# Fitting a nanobody to a Collinsella nucleotide pyrophosphohydrolase

An aspartate sits on a helix of this Collinsella nucleotide pyrophosphohydrolase, placing a negative charge near a phenylalanine and a tryptophan. The starting nanobody was modelled against that mixed surface. Every structure and outcome here is a prediction, with no binding measurements behind it.

Target sequence: MTRVKLTSVRTFPHVAPNKPQALKVLEEASETVEACKKWLLADGFQKCNAEQVPADWADAEFNDLMDEIADTIQASCNLAAALGVEDLTPYLARCEERNRHRGRYDE

Starting nanobody: EVQLVESGGGLVQAGGSLRLSCAASGRTEYLNSMGWFRQAPGKERTFVARIILQIGSAYYADSVKGRFTISRDNAKNTVYLQMNSLKPEDTAIYYCAANTIFNRGSSYEYWGQGTQVTVSS

Predicted starting complex, target first:
Amino acid sequence: MTRVKLTSVRTFPHVAPNKPQALKVLEEASETVEACKKWLLADGFQKCNAEQVPADWADAEFNDLMDEIADTIQASCNLAAALGVEDLTPYLARCEERNRHRGRYDE
Amino acid sequence: EVQLVESGGGLVQAGGSLRLSCAASGRTEYLNSMGWFRQAPGKERTFVARIILQIGSAYYADSVKGRFTISRDNAKNTVYLQMNSLKPEDTAIYYCAANTIFNRGSSYEYWGQGTQVTVSS
Repeated sequence: MTRVKLTSVRTFPHVAPNKPQALKVLEEASETVEACKKWLLADGFQKCNAEQVPADWADAEFNDLMDEIADTIQASCNLAAALGVEDLTPYLARCEERNRHRGRYDE
Repeated sequence: EVQLVESGGGLVQAGGSLRLSCAASGRTEYLNSMGWFRQAPGKERTFVARIILQIGSAYYADSVKGRFTISRDNAKNTVYLQMNSLKPEDTAIYYCAANTIFNRGSSYEYWGQGTQVTVSS
């Protein structure tokens, strides 16, 4: 069973339950997509051409992708906090159960 | 504040195998990638292989593709270089190097002291 470890996320002091707050989630998610494209390009190219590019090129793109994933998590937690939610555990458990019923964890 | 210690070097006949290890200690929670470089007598240090620790994506110099394999054991903060089909041209001091998630440059932040590999004819 594969899991990604998370801890609690400190939220920003000035959040509000409004459309701009929700738009931050979209913004960070789109930046995650762009970082993933750059990572896939760097990883694929460097596997074939490692000596023709900086030795750490794929490292840097992977690192940037992780930053954008963290920012997307932050934005989502900020929106939850703006709505007064302090604990996402029940909702993550419900999400996992829905995905289990849909067969998403089947091999 | 990361220390790297290489081991596993030695003398081997051409066609033989060796396995190098590099153990990281200290503030290892921010390590991003580790790799191997080598320096033959009178020559510049050159890239051999590296691996992104979280995902195991590995990259190789052309001269070692198909003969060398880099791997990691994240529980031990250790990377390995399995060197097969060794040639006299592989004779060098092999250095372990590492970067953290904070390094944005092209140079590695941390280096080991090196381990000698000698391949005899």

Residues are numbered sequentially along each chain, not by an antibody scheme. Each mutant was made from, and compared with, the best design so far, called the template.

## CDR2 and the aromatic patch

A58T, in the nanobody's CDR2, ranked far worse than the starting template. The alanine had only grazed target K47, yet the mutant could not be placed reliably on the target. Branched threonine may have disturbed the neighbouring nanobody residues, but the contacts do not explain the loss.

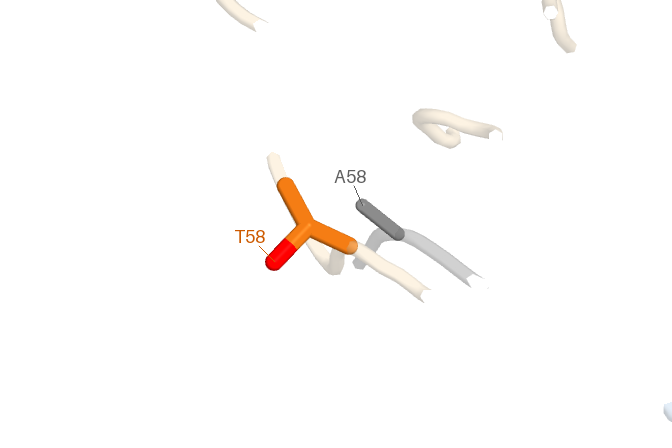
A58T, with the old side chain gray and the new one orange; target residues, blue in close-ups, are too distant to appear here. Only one of the repeated predictions is pictured each time, with dashes for its possible hydrogen bonds; the text follows the consensus of the predictions, so the two can differ.

I52R, also in CDR2, was predicted to be severely damaging. The isoleucine had nestled against target W39, A58, D59 and F62, and no convincing complex emerged with arginine. Despite the nearby aspartate, this largely hydrophobic patch probably had little room for a long, charged side chain.

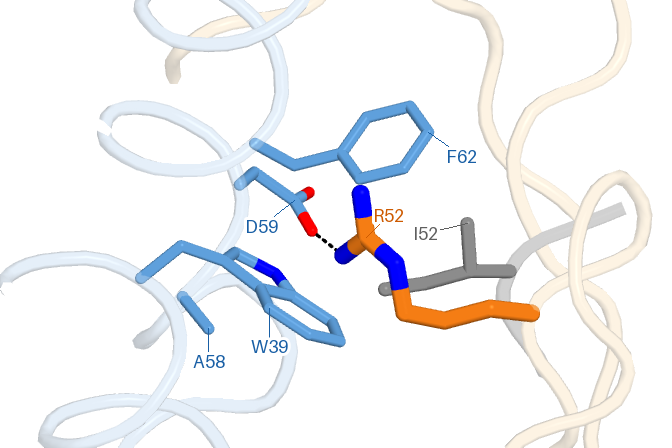
I52R beside target W39, A58, D59 and F62.

## CDR3 and CDR1 along the D56 to N63 stretch

The CDR3 change S106I ranked worse. Serine and isoleucine alike just brushed target D56, so the extra hydrophobic bulk found no evident use. Elsewhere, nanobody N99 gained a hydrogen bond to target D59, while nanobody I52 lost its packing against target A58.

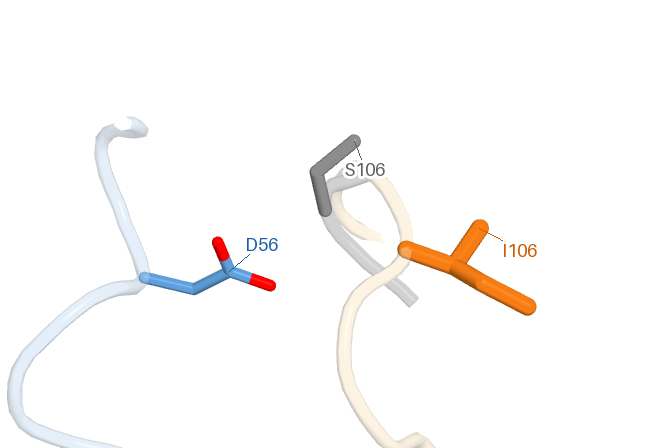
S106I beside target D56.

N32T, in CDR1, ranked better and became the template. Asparagine had made only glancing contact with target D59, F62 and N63, whereas threonine packed against D59 and hydrogen-bonded to N63. Its methyl and hydroxyl groups plausibly suited those jobs. CDR3 also gained hydrogen bonds, from N99 to target D59 and from the backbones of T100 and S106 to target N63 and D56, respectively. Nanobody I52 stopped packing against D59.

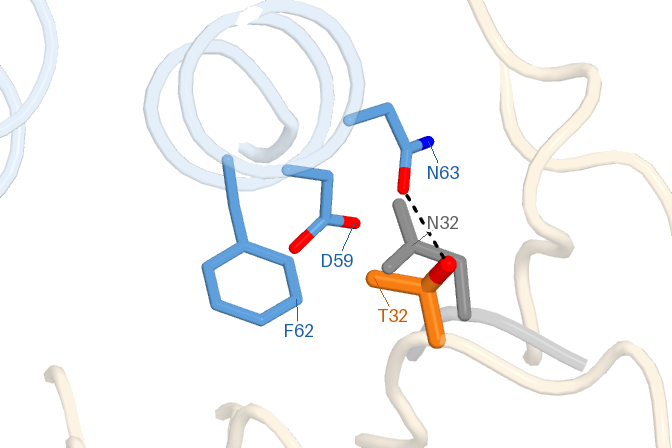
N32T with target D59, F62 and N63.

## Where CDR2 and CDR3 meet the target

I52M/F102Y brought a large predicted loss. In CDR2, methionine kept the contact with target F62 but exchanged target A58 for D59. In CDR3, tyrosine skimmed target N63, where phenylalanine had had no steady partner. Nanobody T32 also lost its hold on D59 and N63, though neither change could be singled out as the cause.

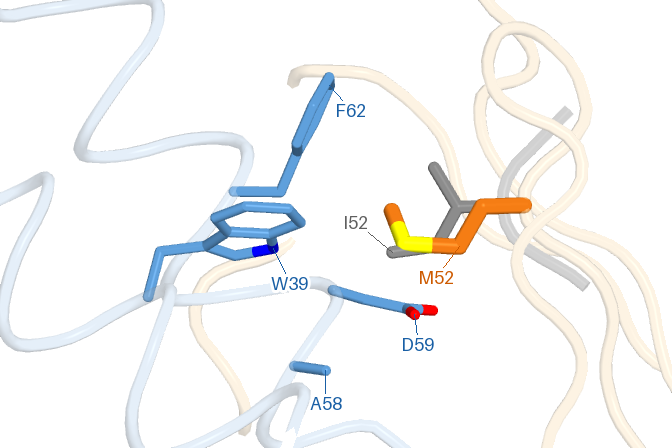
I52M among target W39, A58, D59 and F62.

Y59A/Y108R was predicted to bind far worse. Y59 in CDR2 had hydrogen-bonded to target D43 and lain across D43, Q46, K47 and A58. Y108 in CDR3 had rested on target A55 and D56 and bonded to the A55 backbone. With both rings gone, no dependable binding arrangement remained, and either change could have been responsible.

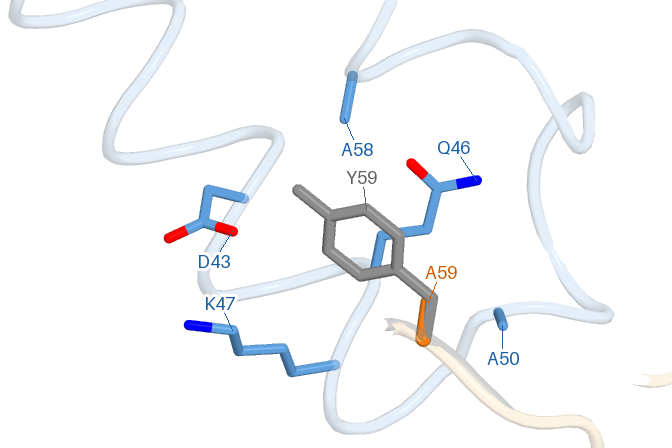
Y59A laid onto the template's pose, with target D43, Q46, K47, A50 and A58.

For S107G in CDR3, the predicted effect was negative. Both residues scarcely reached target D56. Nanobody R50 gained packing against D56, but T32 lost its contacts with target D59 and N63, and the T100 backbone lost its bond to N63. Glycine's flexibility may have loosened the loop and its neighbours.

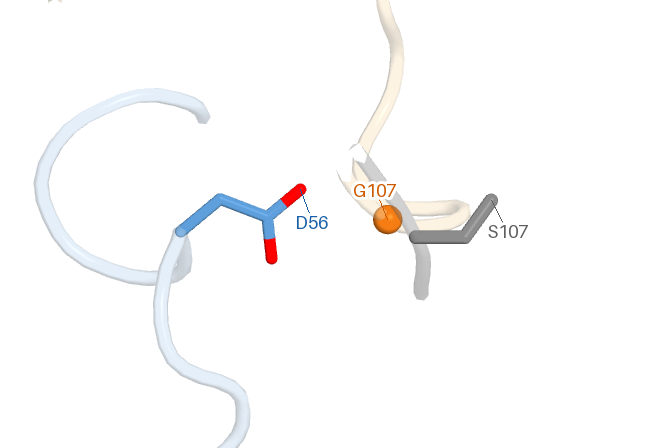
S107G next to target D56.

## The polar contacts at D43 and D59

The CDR2 pair R50H/S57T ranked far worse. R50 had formed a salt bridge with target D59 and hydrogen bonds to Q46 and the A55 backbone, while S57 had bonded to target D43. The mutant's placement was uncertain. Shorter, mostly neutral histidine would probably struggle to replace arginine, although threonine may have contributed too.

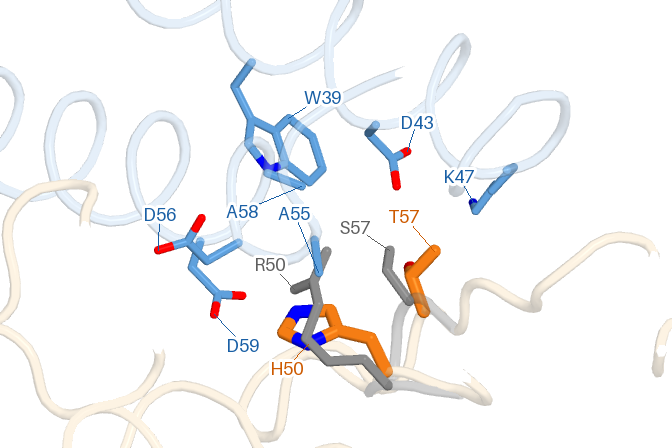
R50H/S57T laid onto the template's pose, with target W39, D43, K47, A55, D56, A58 and D59.

S57R/S106L was predicted to be very damaging. The CDR2 serine had bonded to target D43, and the CDR3 serine had bonded through its backbone to target D56. Arginine could in principle pair with D43, but no reliable complex was found. Crowding at either position is a possible reason.

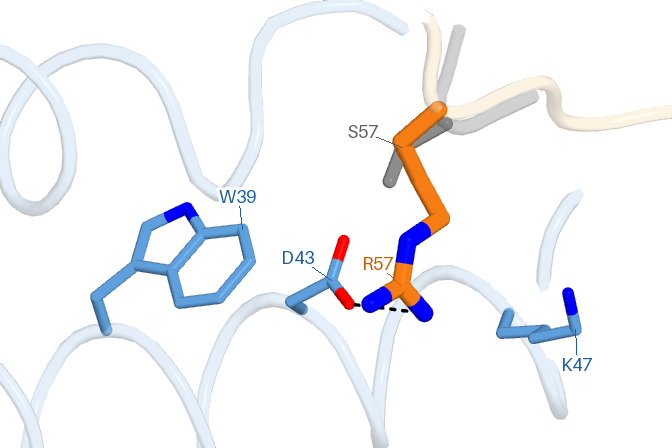
S57R near target W39, D43 and K47.

N99S in CDR3 was predicted to be tolerated, ranking about level with the template, and was not carried forward. Serine preserved the hydrogen bond to target D59, and nanobody N103 gained packing against target D56. Either small polar side chain seemed able to serve the aspartate.

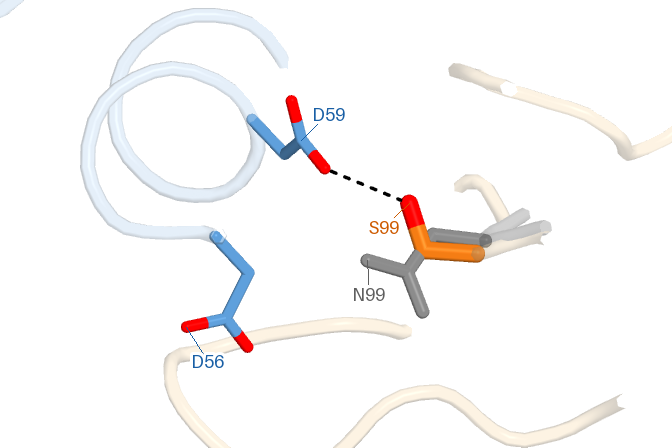
N99S with target D56 and D59.

R50I, alone in CDR2, produced a large predicted loss. Isoleucine could supply neither arginine's salt bridge to target D59 nor its hydrogen bonds to Q46 and the A55 backbone, and the mutant found no well-defined fit. This suggested that position 50 needed a long, positively charged hydrogen-bond donor.

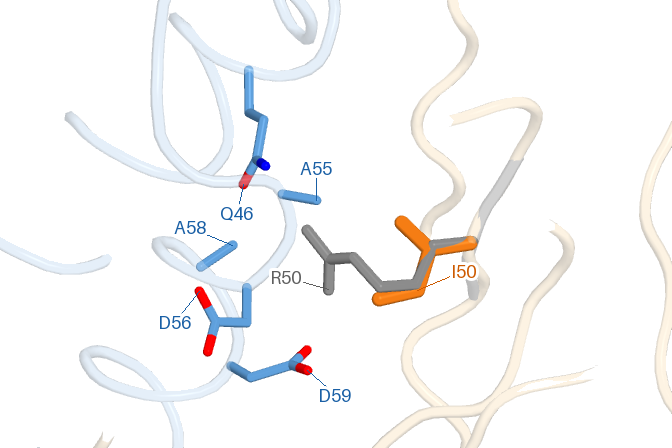
R50I laid onto the template's pose, with target Q46, A55, D56, A58 and D59.

## The helical face around F62 and N63

I52T/S57T ranked far below the template. In CDR2, I52 had packed against target A58 and F62, and S57 had bonded to D43; the mutant could not be positioned with confidence. Threonine offered less hydrophobic surface at 52 and more bulk at 57, and either might have hurt.

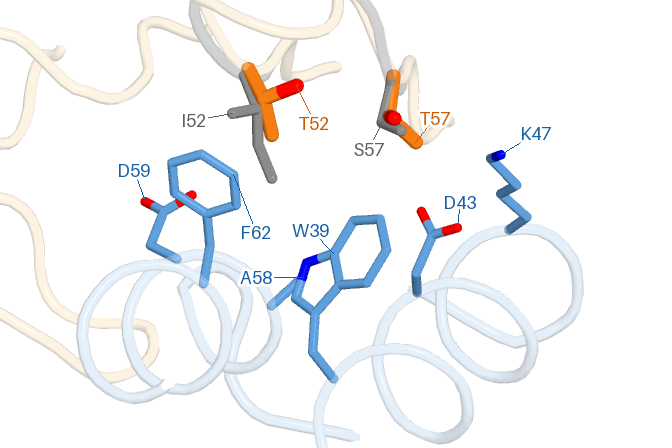
I52T/S57T laid onto the template's pose, with target W39, D43, K47, A58, D59 and F62.

The predicted effect of I101K in CDR3 was strongly negative. Isoleucine had only lightly touched target N63 in this template, yet lysine left no trustworthy complex. So slight a contact does not account for the result, though added positive charge was evidently no automatic benefit on this acidic surface.

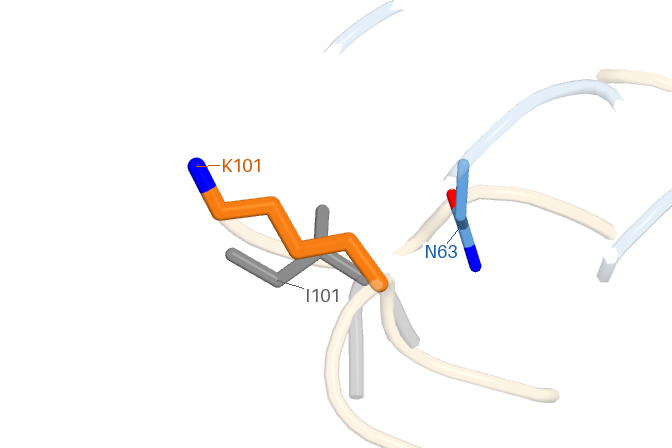
I101K laid onto the template's pose, beside target N63.

T32L/R50K was predicted to bind better and became the new template. In CDR1, leucine gave up threonine's hydrogen bond to target N63 but packed across D59, F62 and N63. In CDR2, lysine retained the salt bridge to target D59 and the bonds to Q46 and the A55 backbone.

The gain came although the nanobody's T100 backbone lost its bond to N63, and its R104 lost salt bridges to target D64 and D67. Broader packing by leucine is a plausible explanation, but neither change was tried alone.

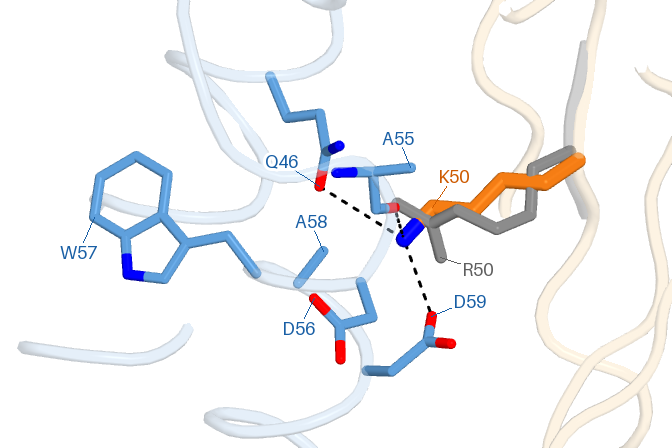
R50K among target Q46, A55, D56, W57, A58 and D59.

## The A55 loop and the flanking helices

Y108L in CDR3 gave a predicted gain and was kept in the template. By this stage the tyrosine had been packing against target A55 without its earlier hydrogen bond, and leucine maintained that packing. A smaller aliphatic side chain may have fitted the alanine more comfortably, although the contacts showed no difference.

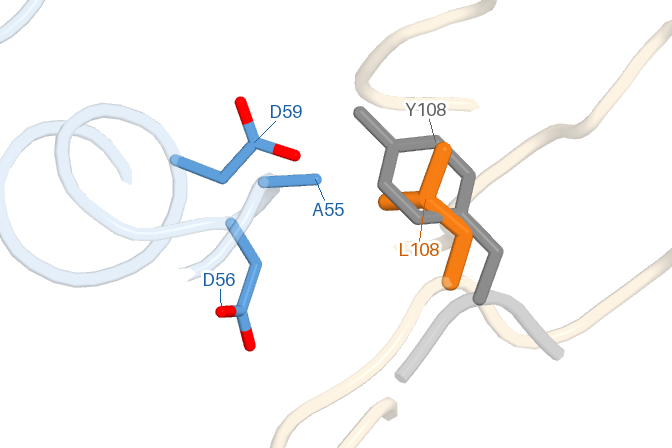
Y108L near target A55, D56 and D59.

The CDR2 mutant Y59K ranked far worse. Lysine packed against target D43 and formed a salt bridge with it, but gave up tyrosine's contacts with Q46, K47 and A58. Nanobody L32, K50 and I52 also lost packing against target N63, D59 and A58, respectively. A charge pair apparently could not replace the ring's broad footprint.

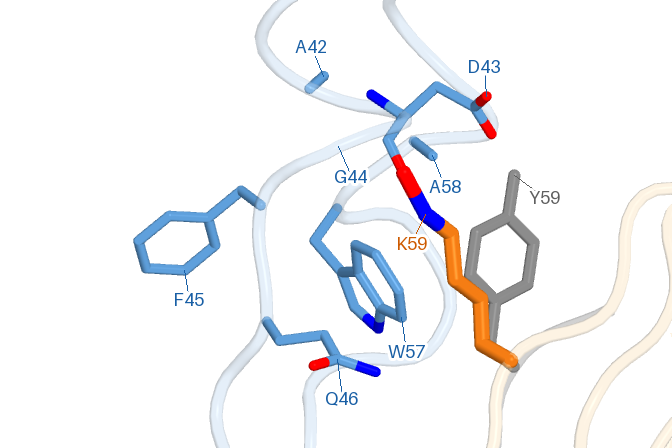
Y59K with target A42, D43, G44, F45, Q46, W57 and A58.

I101V in CDR3 ranked about the same, so the template kept isoleucine. Both residues hydrogen-bonded to target N63 through their backbone, which probably explains why trimming the side chain, while keeping it branched and hydrophobic, mattered little.

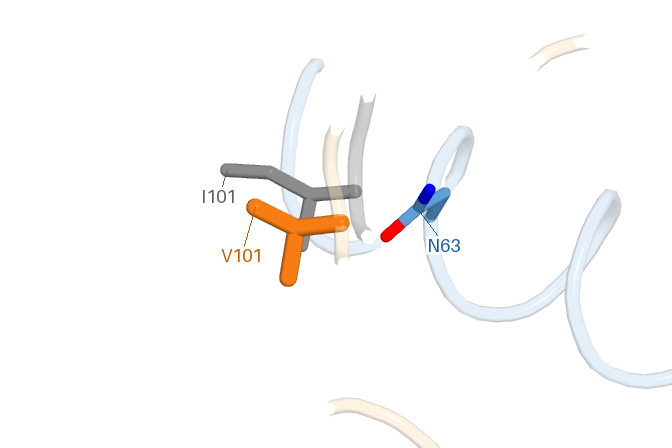
I101V beside target N63.

## The whole interface

The best design carried N32L/R50K/Y108L relative to the starting nanobody. It ranked far better than the start, and its interface was predicted with confidence.

Final nanobody: EVQLVESGGGLVQAGGSLRLSCAASGRTEYLLSMGWFRQAPGKERTFVAKIILQIGSAYYADSVKGRFTISRDNAKNTVYLQMNSLKPEDTAIYYCAANTIFNRGSSLEYWGQGTQVTVSS

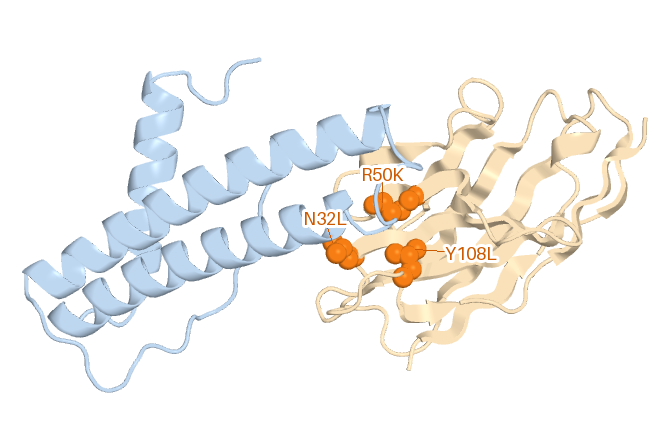
The final complex, with the target pale blue, the nanobody pale orange and the side chains that differ from the start as orange spheres.

The predictions favored an interface built on CDR2. Position 50 suited a long, positive side chain, lysine or arginine, reaching target D59, Q46 and the A55 backbone. Position 52 did best with isoleucine against target W39, A58 and F62, and position 59 with tyrosine spanning target D43, Q46, K47 and A58. Serine at 57 supplied hydrogen bonds to D43 and K47, though it was never changed alone.

Around that core, the predictions favored leucine at 108 against target A55 and, in combination with K50, leucine at 32 against target D59, F62 and N63. They accepted a small polar residue at 99 and a branched hydrophobic one at 101. They argued against removing the charge at 50 or the ring at 59, adding positive charge at 52 or 101, and placing threonine at 58, isoleucine at 106 or glycine at 107, even where those nanobody positions hardly met the target.